The target is the laminin G-like domain of the human collagen alpha-1(XXI) chain.

Target sequence: GFDILLGLDVNKKVKKRIQLSPKKIKGYEVTSKVDLSELTSNVFPEGLPPSYVFVSTQRFKVKKIWDLWRILTIDGRPQIAVTLNGVDKILLFTTTSVINGSQVVTFANPQVKTLFDEGWHQIRLLVTEQDVTLYIDDQQIENKPLHPVLGILINGQTQIGKYSGKEETVQFDVQKLRIYCDP

Starting minibinder: SEELREKRKKVRKELIKIRDRYRKGEDLNDLIRETVRELFKVLSAQERDELILEAKKYASQGDLEKFFSYTIEFVRRLI

Co-folded model of the target and the binder:
Amino acid sequence: GFDILLGLDVNKKVKKRIQLSPKKIKGYEVTSKVDLSELTSNVFPEGLPPSYVFVSTQRFKVKKIWDLWRILTIDGRPQIAVTLNGVDKILLFTTTSVINGSQVVTFANPQVKTLFDEGWHQIRLLVTEQDVTLYIDDQQIENKPLHPVLGILINGQTQIGKYSGKEETVQFDVQKLRIYCDP
Amino acid sequence: SEELREKRKKVRKELIKIRDRYRKGEDLNDLIRETVRELFKVLSAQERDELILEAKKYASQGDLEKFFSYTIEFVRRLI
């Protein structure tokens, strides 16, 4: 698996830590003053296959629309994005589409609102060639179809914790942000 | 290497079969997924970037014959 936090040097860029015990750091307190961006070719030098699992553990108070994780084209358009819409309390998954260029999957099940209670939650997105399944805190919430996915271009940036459509960093806490590509 | 060259030859043969199945009217979504799967067996990330930039315009224009034919030719050039 890939550790996106390591790939973006979060341990060097984020000074504030969240610690549960003397021997274990639980996570990072990300402030609006940091820039968590890196060239996708540095983070994912082999790109991403059509099938993968995204796993994150975070808490946040943000009421606006923001991207927990995104992979941009060189001209700044999202190819992949996990978006937390704090206005409607829903989750959006953006990925590529061979026919349409991109596609957006909306997870609006009432259970998704739990993500916005300011507590720690795990998000897992199981992305296959045919569909994407959302799990929150180990409960399967919803499975939705995907149109055929073409790979991502690695010539842009990979970012975490950004307001959607903007380069401004969101204040949030993160413990885990990983991709698993192995079968 | 000789192993990669033989793998590319096998992938090209599969892509030709996929294009033939497209011409016979098989389900487009399945054929595109099979094409992508085959390409990932033999293309590096840089090769995929090059392919994606060109091939997606054929697919977005609805010219799937050109899309499939381009993937075949792309792999052939690497052999």

All structures and outcomes described here were predicted by computation, and none was measured in an experiment.

## Trial 1: Arg33Leu

Arg33, on binder helix 2, hydrogen-bonded to the backbone of target Glu129 and Leu146 and lay against Glu129, Gln130 and Pro148. With Arg33Leu, the design ranked far worse than the starting one, which remained the incumbent. The mutant could not be placed reliably on the target. A leucine side chain cannot donate hydrogen bonds, so the mutation probably removed an anchor.

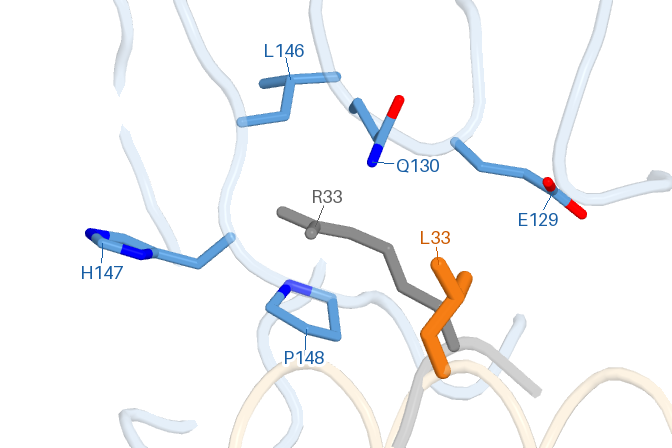
Arg33Leu, with the old side chain in gray, the new one in orange, and target Glu129, Gln130, Leu146 and Pro148 in blue. In every panel, a dashed line is a polar contact in that particular model; the text goes by what most predictions agree on, which may be fewer bonds.

## Trial 2: Gln46Phe and Arg48Gln

Both mutations fell on binder helix 3, where Gln46 had no stable contact and Arg48 hydrogen-bonded to the backbone of target Glu46. The calculation strongly disfavored the pair. Neither new residue engaged the target steadily. Binder Ile52 gained packing on target Ile152, but packing on target Glu129 and Pro49 was lost. Glutamine may have been too short to replace the arginine's bond, although its effect was not isolated.

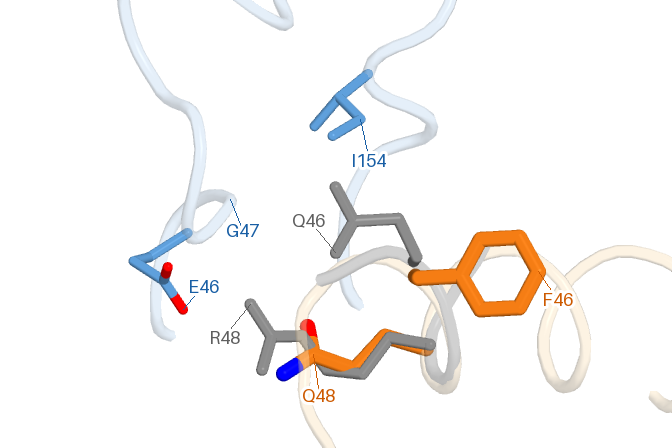
Arg48Gln and Gln46Phe with target Glu46, Gly47 and Ile154.

## Trial 3: Asp30Ser and Leu53Ile

Binder Asp30, on helix 2, made no lasting contact, while Leu53, on helix 3, rested on target Leu153. The double mutant ranked better and became the incumbent. Ile53 kept the Leu153 contact, and Ser30 stayed unengaged. Binder Arg37 and Asp49 gained packing on target Glu129 and Ile154, respectively. The helices may have settled more closely against the target, through either mutation or both.

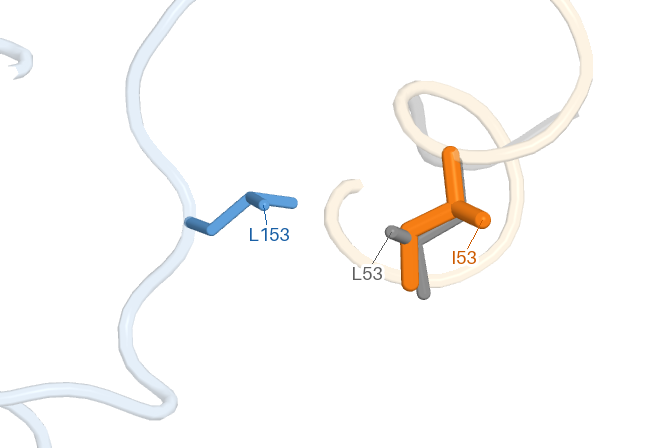
Leu53Ile beside target Leu153.

## Trial 4: Asp20Glu, Ser60Arg and Glu65Leu

Binder Ser60, on helix 3, only grazed target Ile99, and Asp20 on helix 1 and Glu65 on helix 4 had no steady partners. This combination was predicted to bind far worse than the incumbent. Arg60 merely brushed target Val98, Ile99 and Gly101, the other two residues remained unengaged, and the packing gained in trial 3 disappeared. A bulky, charged residue may fit poorly beside this nonpolar loop, but the other mutations could have contributed.

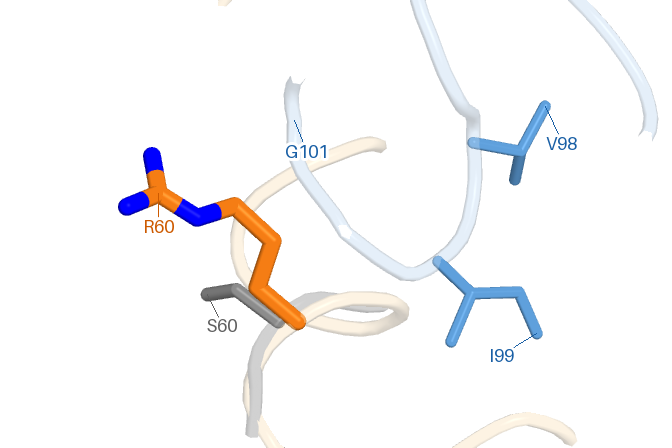
Ser60Arg with target Val98, Ile99 and Gly101.

## Trial 5: Gln46Glu, Ile53Glu and Ser60Ala

On binder helix 3, Ile53 packed against target Leu153, while Gln46 and Ser60 lightly touched target Ile154 and Ile99, respectively. The result was far inferior by the score. All three positions kept their partners, and binder Ala45 reached target Ile154, but binder Arg37 and Ile52 lost packing on target Glu129 and Gly151. Placing a carboxylate against the hydrophobic Leu153 was a plausible cost, though it was not tested alone.

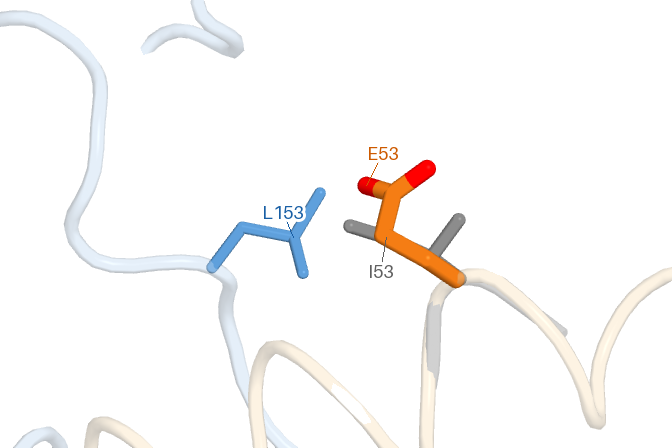
Ile53Glu beside target Leu153.

## Trial 6: Phe40His, Lys56Arg and Ser60Ala

Phe40, on binder helix 2, lay against target Pro49 and Pro50. On helix 3, Lys56 skimmed target Gly101 and Ser60 skimmed target Ile99. The mutant ranked far worse. His40 kept only Pro50, Arg56 hydrogen-bonded to the backbone of target Gly151, and Ala60 still grazed Ile99. Binder Phe67 gained target Leu150, while the packing from trial 3 was again lost. These mixed changes did not single out a cause.

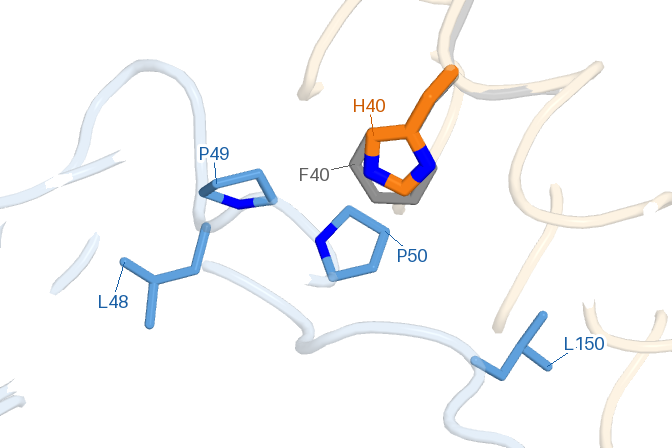
Phe40His with target Leu48, Pro49, Pro50 and Leu150.

## Trial 7: Phe40Tyr

Phe40Tyr added a hydroxyl to the binder ring that rested on target Pro49 and Pro50. Predicted binding was about the same, and the incumbent stayed. Tyr40 retained both prolines, packed against target Leu48 and hydrogen-bonded to its backbone, while binder Asp49 lost packing on target Ile154. The new bond may only have repaid the cost of taking the hydroxyl out of water.

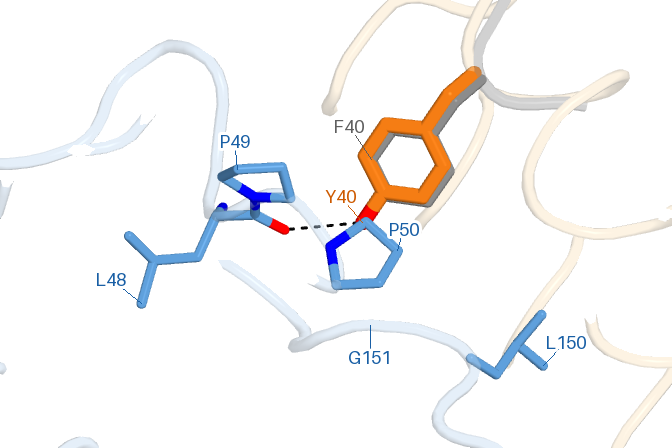
Phe40Tyr with target Leu48, Pro49, Pro50, Leu150 and Gly151.

## Trial 8: Lys13Glu

This mutation reversed a charge on binder helix 1, where Lys13 had no stable contact with the target. The calculation showed no real preference, so the lysine was retained. Glu13 was equally unengaged, which probably explained the tolerance. A hydrogen bond appeared between binder Lys56 and the backbone of target Gly101, without evident benefit.

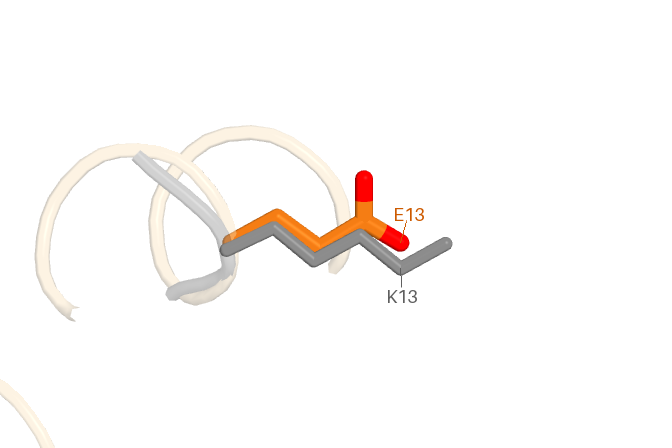
Lys13Glu, with no target residue near enough to be drawn.

## Trial 9: Ala45His

Ala45, on binder helix 3, sat against target Glu46. Histidine in its place was strongly disfavored by the calculation. His45 kept the contact and added a hydrogen bond to the Glu46 backbone. However, binder Arg33 and Arg37 both lost packing on target Glu129, and binder Phe40 lost target Pro49. The larger side chain may have shifted the binder, gaining a local bond at the expense of the fit along helix 2.

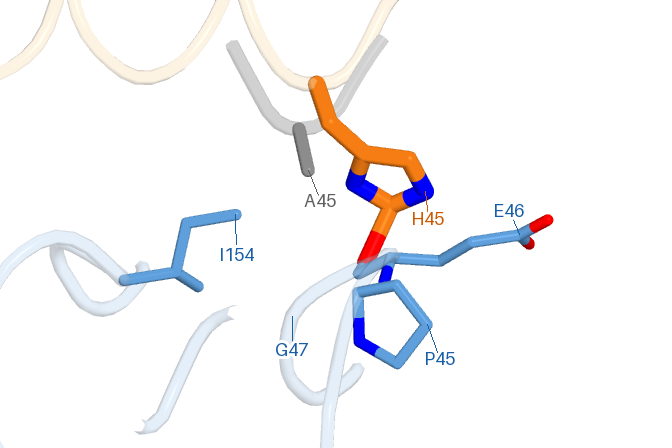
Ala45His with target Pro45, Glu46, Gly47 and Ile154.

## Trial 10: Ile32Leu and Arg48Tyr

Ile32, on binder helix 2, touched target Val98, Ile99 and Pro148, and binder Arg48 bonded to the backbone of target Glu46. Together the mutations were predicted to bind far worse. Leu32 kept the same partners, whereas Tyr48 switched to target Leu150, packing against it and bonding to its backbone. Binder Arg37, Ile52 and Ile53 lost packing on target Glu129, Gly151 and Leu153, respectively. As in trial 2, losing the arginine's bond was a likely cause, but an unproven one.

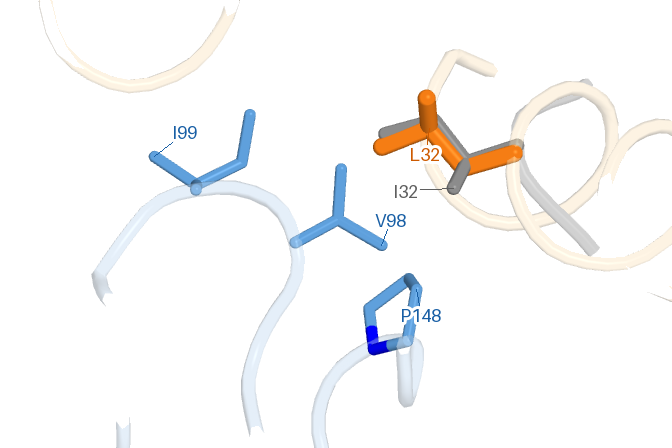
Ile32Leu with target Val98, Ile99 and Pro148.

## Trial 11: Leu39Trp, Phe40His and Leu64Phe

Binder Leu39 on helix 2 and Leu64 on helix 4 made no steady contact, while Phe40 covered target Pro49 and Pro50. The triple mutant was superior by the score and became the incumbent. Trp39 reached target Leu150, Phe64 reached target Val98, and His40 held only Pro50. Binder Ala45 gained target Ile154, and binder Lys56 gained target Gly101 and Leu150. In exchange, binder Ile32 and Phe67 lost target Ile99 and Val98, respectively.

The larger aromatic residues at 39 and 64 probably covered hydrophobic surface that the leucines could not reach, though no single mutation could be credited. Phe40His had now appeared in both a favored and a disfavored design, suggesting that its companions made the difference.

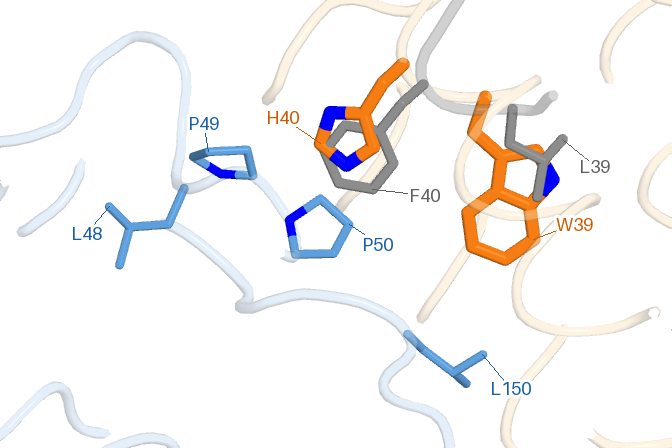
Phe40His and Leu39Trp with target Leu48, Pro49, Pro50 and Leu150.

## Trial 12: Glu6Gln, Asn29Ala and Glu65Gln

Asn29, on binder helix 2, leaned on target Pro148, while Glu6 on helix 1 and Glu65 on helix 4 had no lasting contacts. The design ranked about level with the incumbent and was not adopted. Ala29 still touched Pro148, suggesting that the amide was dispensable, and neither glutamine engaged the target. Binder His40 gained target Pro49, while binder Lys56 left target Gly101 and Leu150 and came near the like charge of target Arg77.

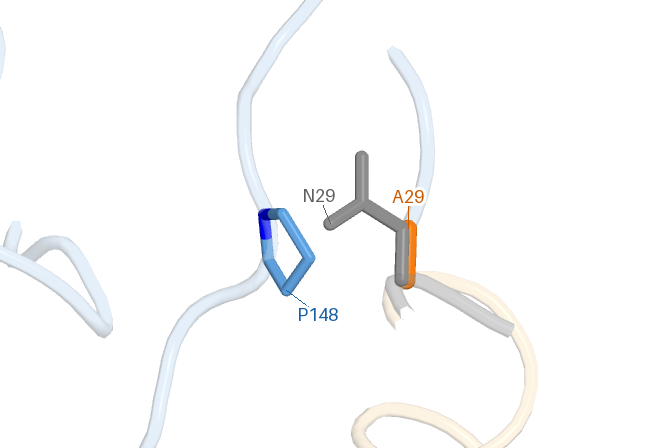
Asn29Ala beside target Pro148.

## Trial 13: Leu51Ile

Leu51, on binder helix 3, had no steady partner on the target. Its isomer left predicted binding essentially unchanged, and the incumbent stood. Ile51 also stayed out of the interface, probably the reason it mattered little. Elsewhere, binder His40 gained target Pro49, while binder Lys56 and Phe64 lost target Gly101 and Val98.

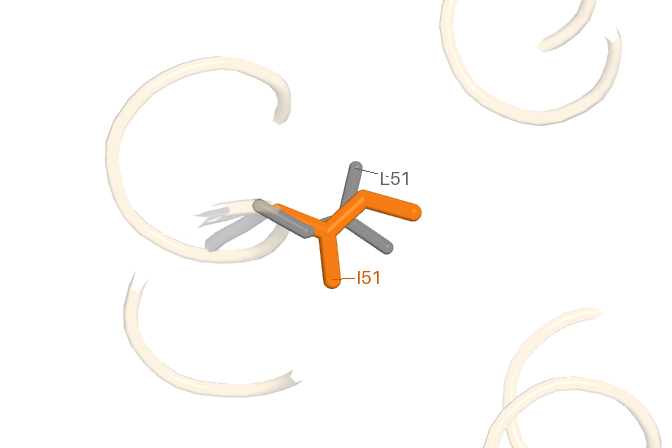
Leu51Ile, with no target residue close enough to show.

## Trial 14: His40Ile

Binder His40 rested on target Pro50. Isoleucine there was neither favored nor disfavored, so histidine was kept. Ile40 touched the same proline, binder Gln46 gained target Ile154, and binder Lys56 lost target Gly101 and Leu150. In this background, contact with the proline apparently did not require an aromatic ring.

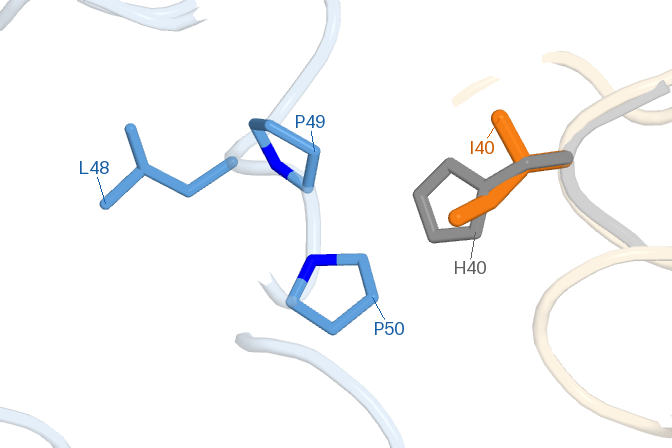
His40Ile with target Leu48, Pro49 and Pro50.

## Trial 15: Lys56Gln

Lys56, on binder helix 3, lay against target Gly101 and Leu150. The glutamine variant ranked slightly better and became the incumbent. Gln56 kept Leu150, gave up Gly101 and hydrogen-bonded to the backbone of target Val98. A neutral amide probably suited this largely nonpolar site a little better than a charge. It may also have avoided repulsion from target Arg77, which the lysine had approached in trial 12.

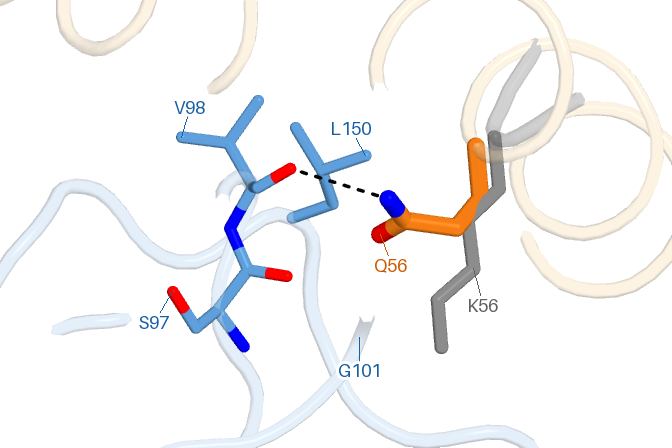
Lys56Gln with target Ser97, Val98, Gly101 and Leu150.

## Trial 16: Asp49Asn

Asp49, on binder helix 3, packed against target Leu153 and Ile154 and hydrogen-bonded to the backbone of Ile154 and Asn155. Asparagine was about equal by the score and was not carried forward. Asn49 bonded to the backbone of target Ile152 and Ile154 and packed only on Leu153, while binder Ala45 lost target Ile154. A short polar side chain able to bond to this loop seemed to matter more than the charge.

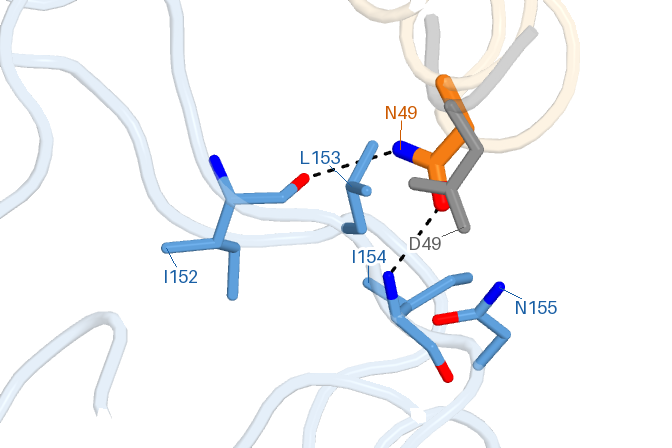
Asp49Asn with target Ile152, Leu153, Ile154 and Asn155.

## Trial 17: Lys10Glu

Lys10, on binder helix 1, made no stable contact with the target. Reversing its charge left the ranking about where it was, and the incumbent remained. Glu10 found no partner and no other contact changed, consistent with this helix lying outside the interface.

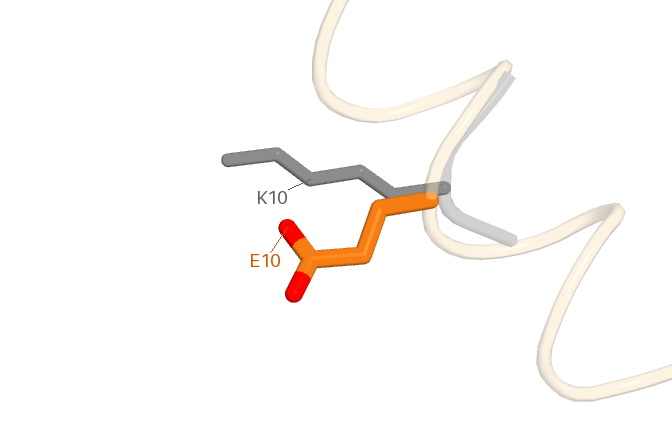
Lys10Glu, with no target residue within drawing distance.

## Trial 18: Val36Leu, Trp39Ile and Asp49Met

Val36 and Trp39, on binder helix 2, both touched target Leu150. Binder Asp49 held the target loop from Leu153 to Asn155 through packing and backbone hydrogen bonds. The mutant was predicted to bind far worse and was dropped. Leu36 kept Leu150, but Ile39 no longer reached it, and Met49 packed on Leu153 and Asn155 without hydrogen bonds. Binder Ala45 and Ile53 lost target Ile154 and Leu153, and binder Ala59 and Phe67 replaced Phe64 on target Val98. The missing bonds and tryptophan contact were both plausible causes, and could not be separated.

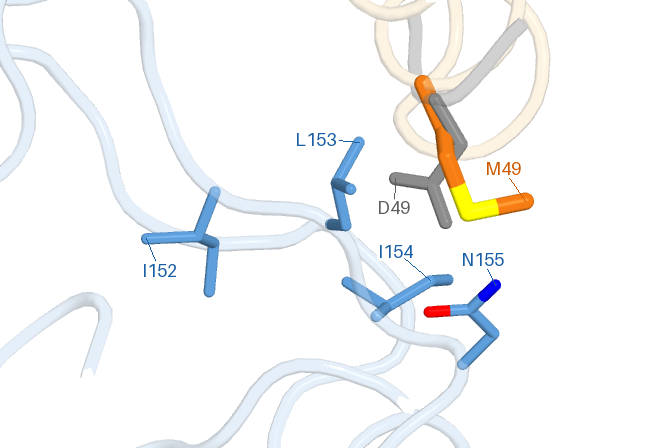
Asp49Met with target Ile152, Leu153, Ile154 and Asn155.

## The final design

The best design carried Asp30Ser, Leu39Trp, Phe40His, Leu53Ile, Lys56Gln and Leu64Phe. It ranked far better than the starting design, and its interface was predicted with confidence.

Final sequence: SEELREKRKKVRKELIKIRDRYRKGEDLNSLIRETVREWHKVLSAQERDELIIEAQKYASQGDFEKFFSYTIEFVRRLI

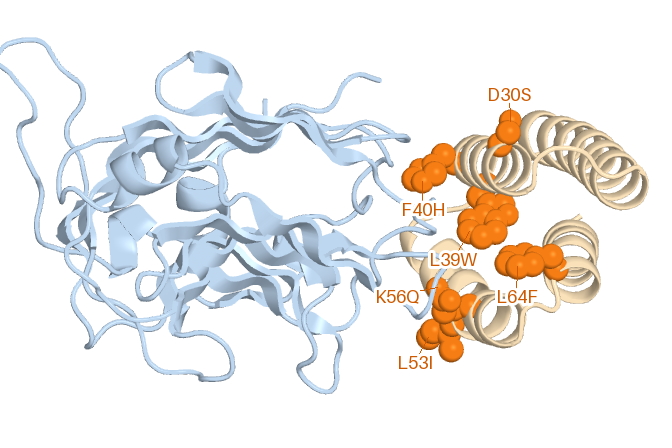
The final complex, with the target in pale blue, the binder in pale orange, and side chains that differ from the start as orange spheres.

## What the target wants from a binder

The predictions favored a binder that hydrogen-bonded to the backbone of the target's loops while covering their hydrophobic side chains, mainly with helices 2 and 3. Binder Arg33, bonded to target Glu129 and Leu146, had the clearest support as an anchor. The favored designs also kept binder Arg37 in a salt bridge with target Glu129, binder Arg48 on the backbone of target Glu46, and a short polar residue at binder position 49, where aspartate and asparagine ranked alike.

Around target Leu150, the predictions favored binder Val36, Trp39, Ile52 and Phe67. Binder Ile53 covered target Leu153, and binder Ile32 and Phe64 covered target Val98, although the gains involving positions 39, 53 and 64 came only in combinations. Neutral glutamine was slightly preferred to lysine at binder position 56. Position 40 accepted varied side chains against target Pro50, and positions 10 and 13 tolerated charge reversal.

The predictions argued most directly against leucine at binder position 33 and against enlarging Ala45 to histidine. With less certainty, because the mutations came in groups, they disfavored replacing binder Arg48 or Ser60, placing a charge at 53, shrinking Trp39, or making position 49 nonpolar. A new hydrogen bond was not enough when packing elsewhere gave way.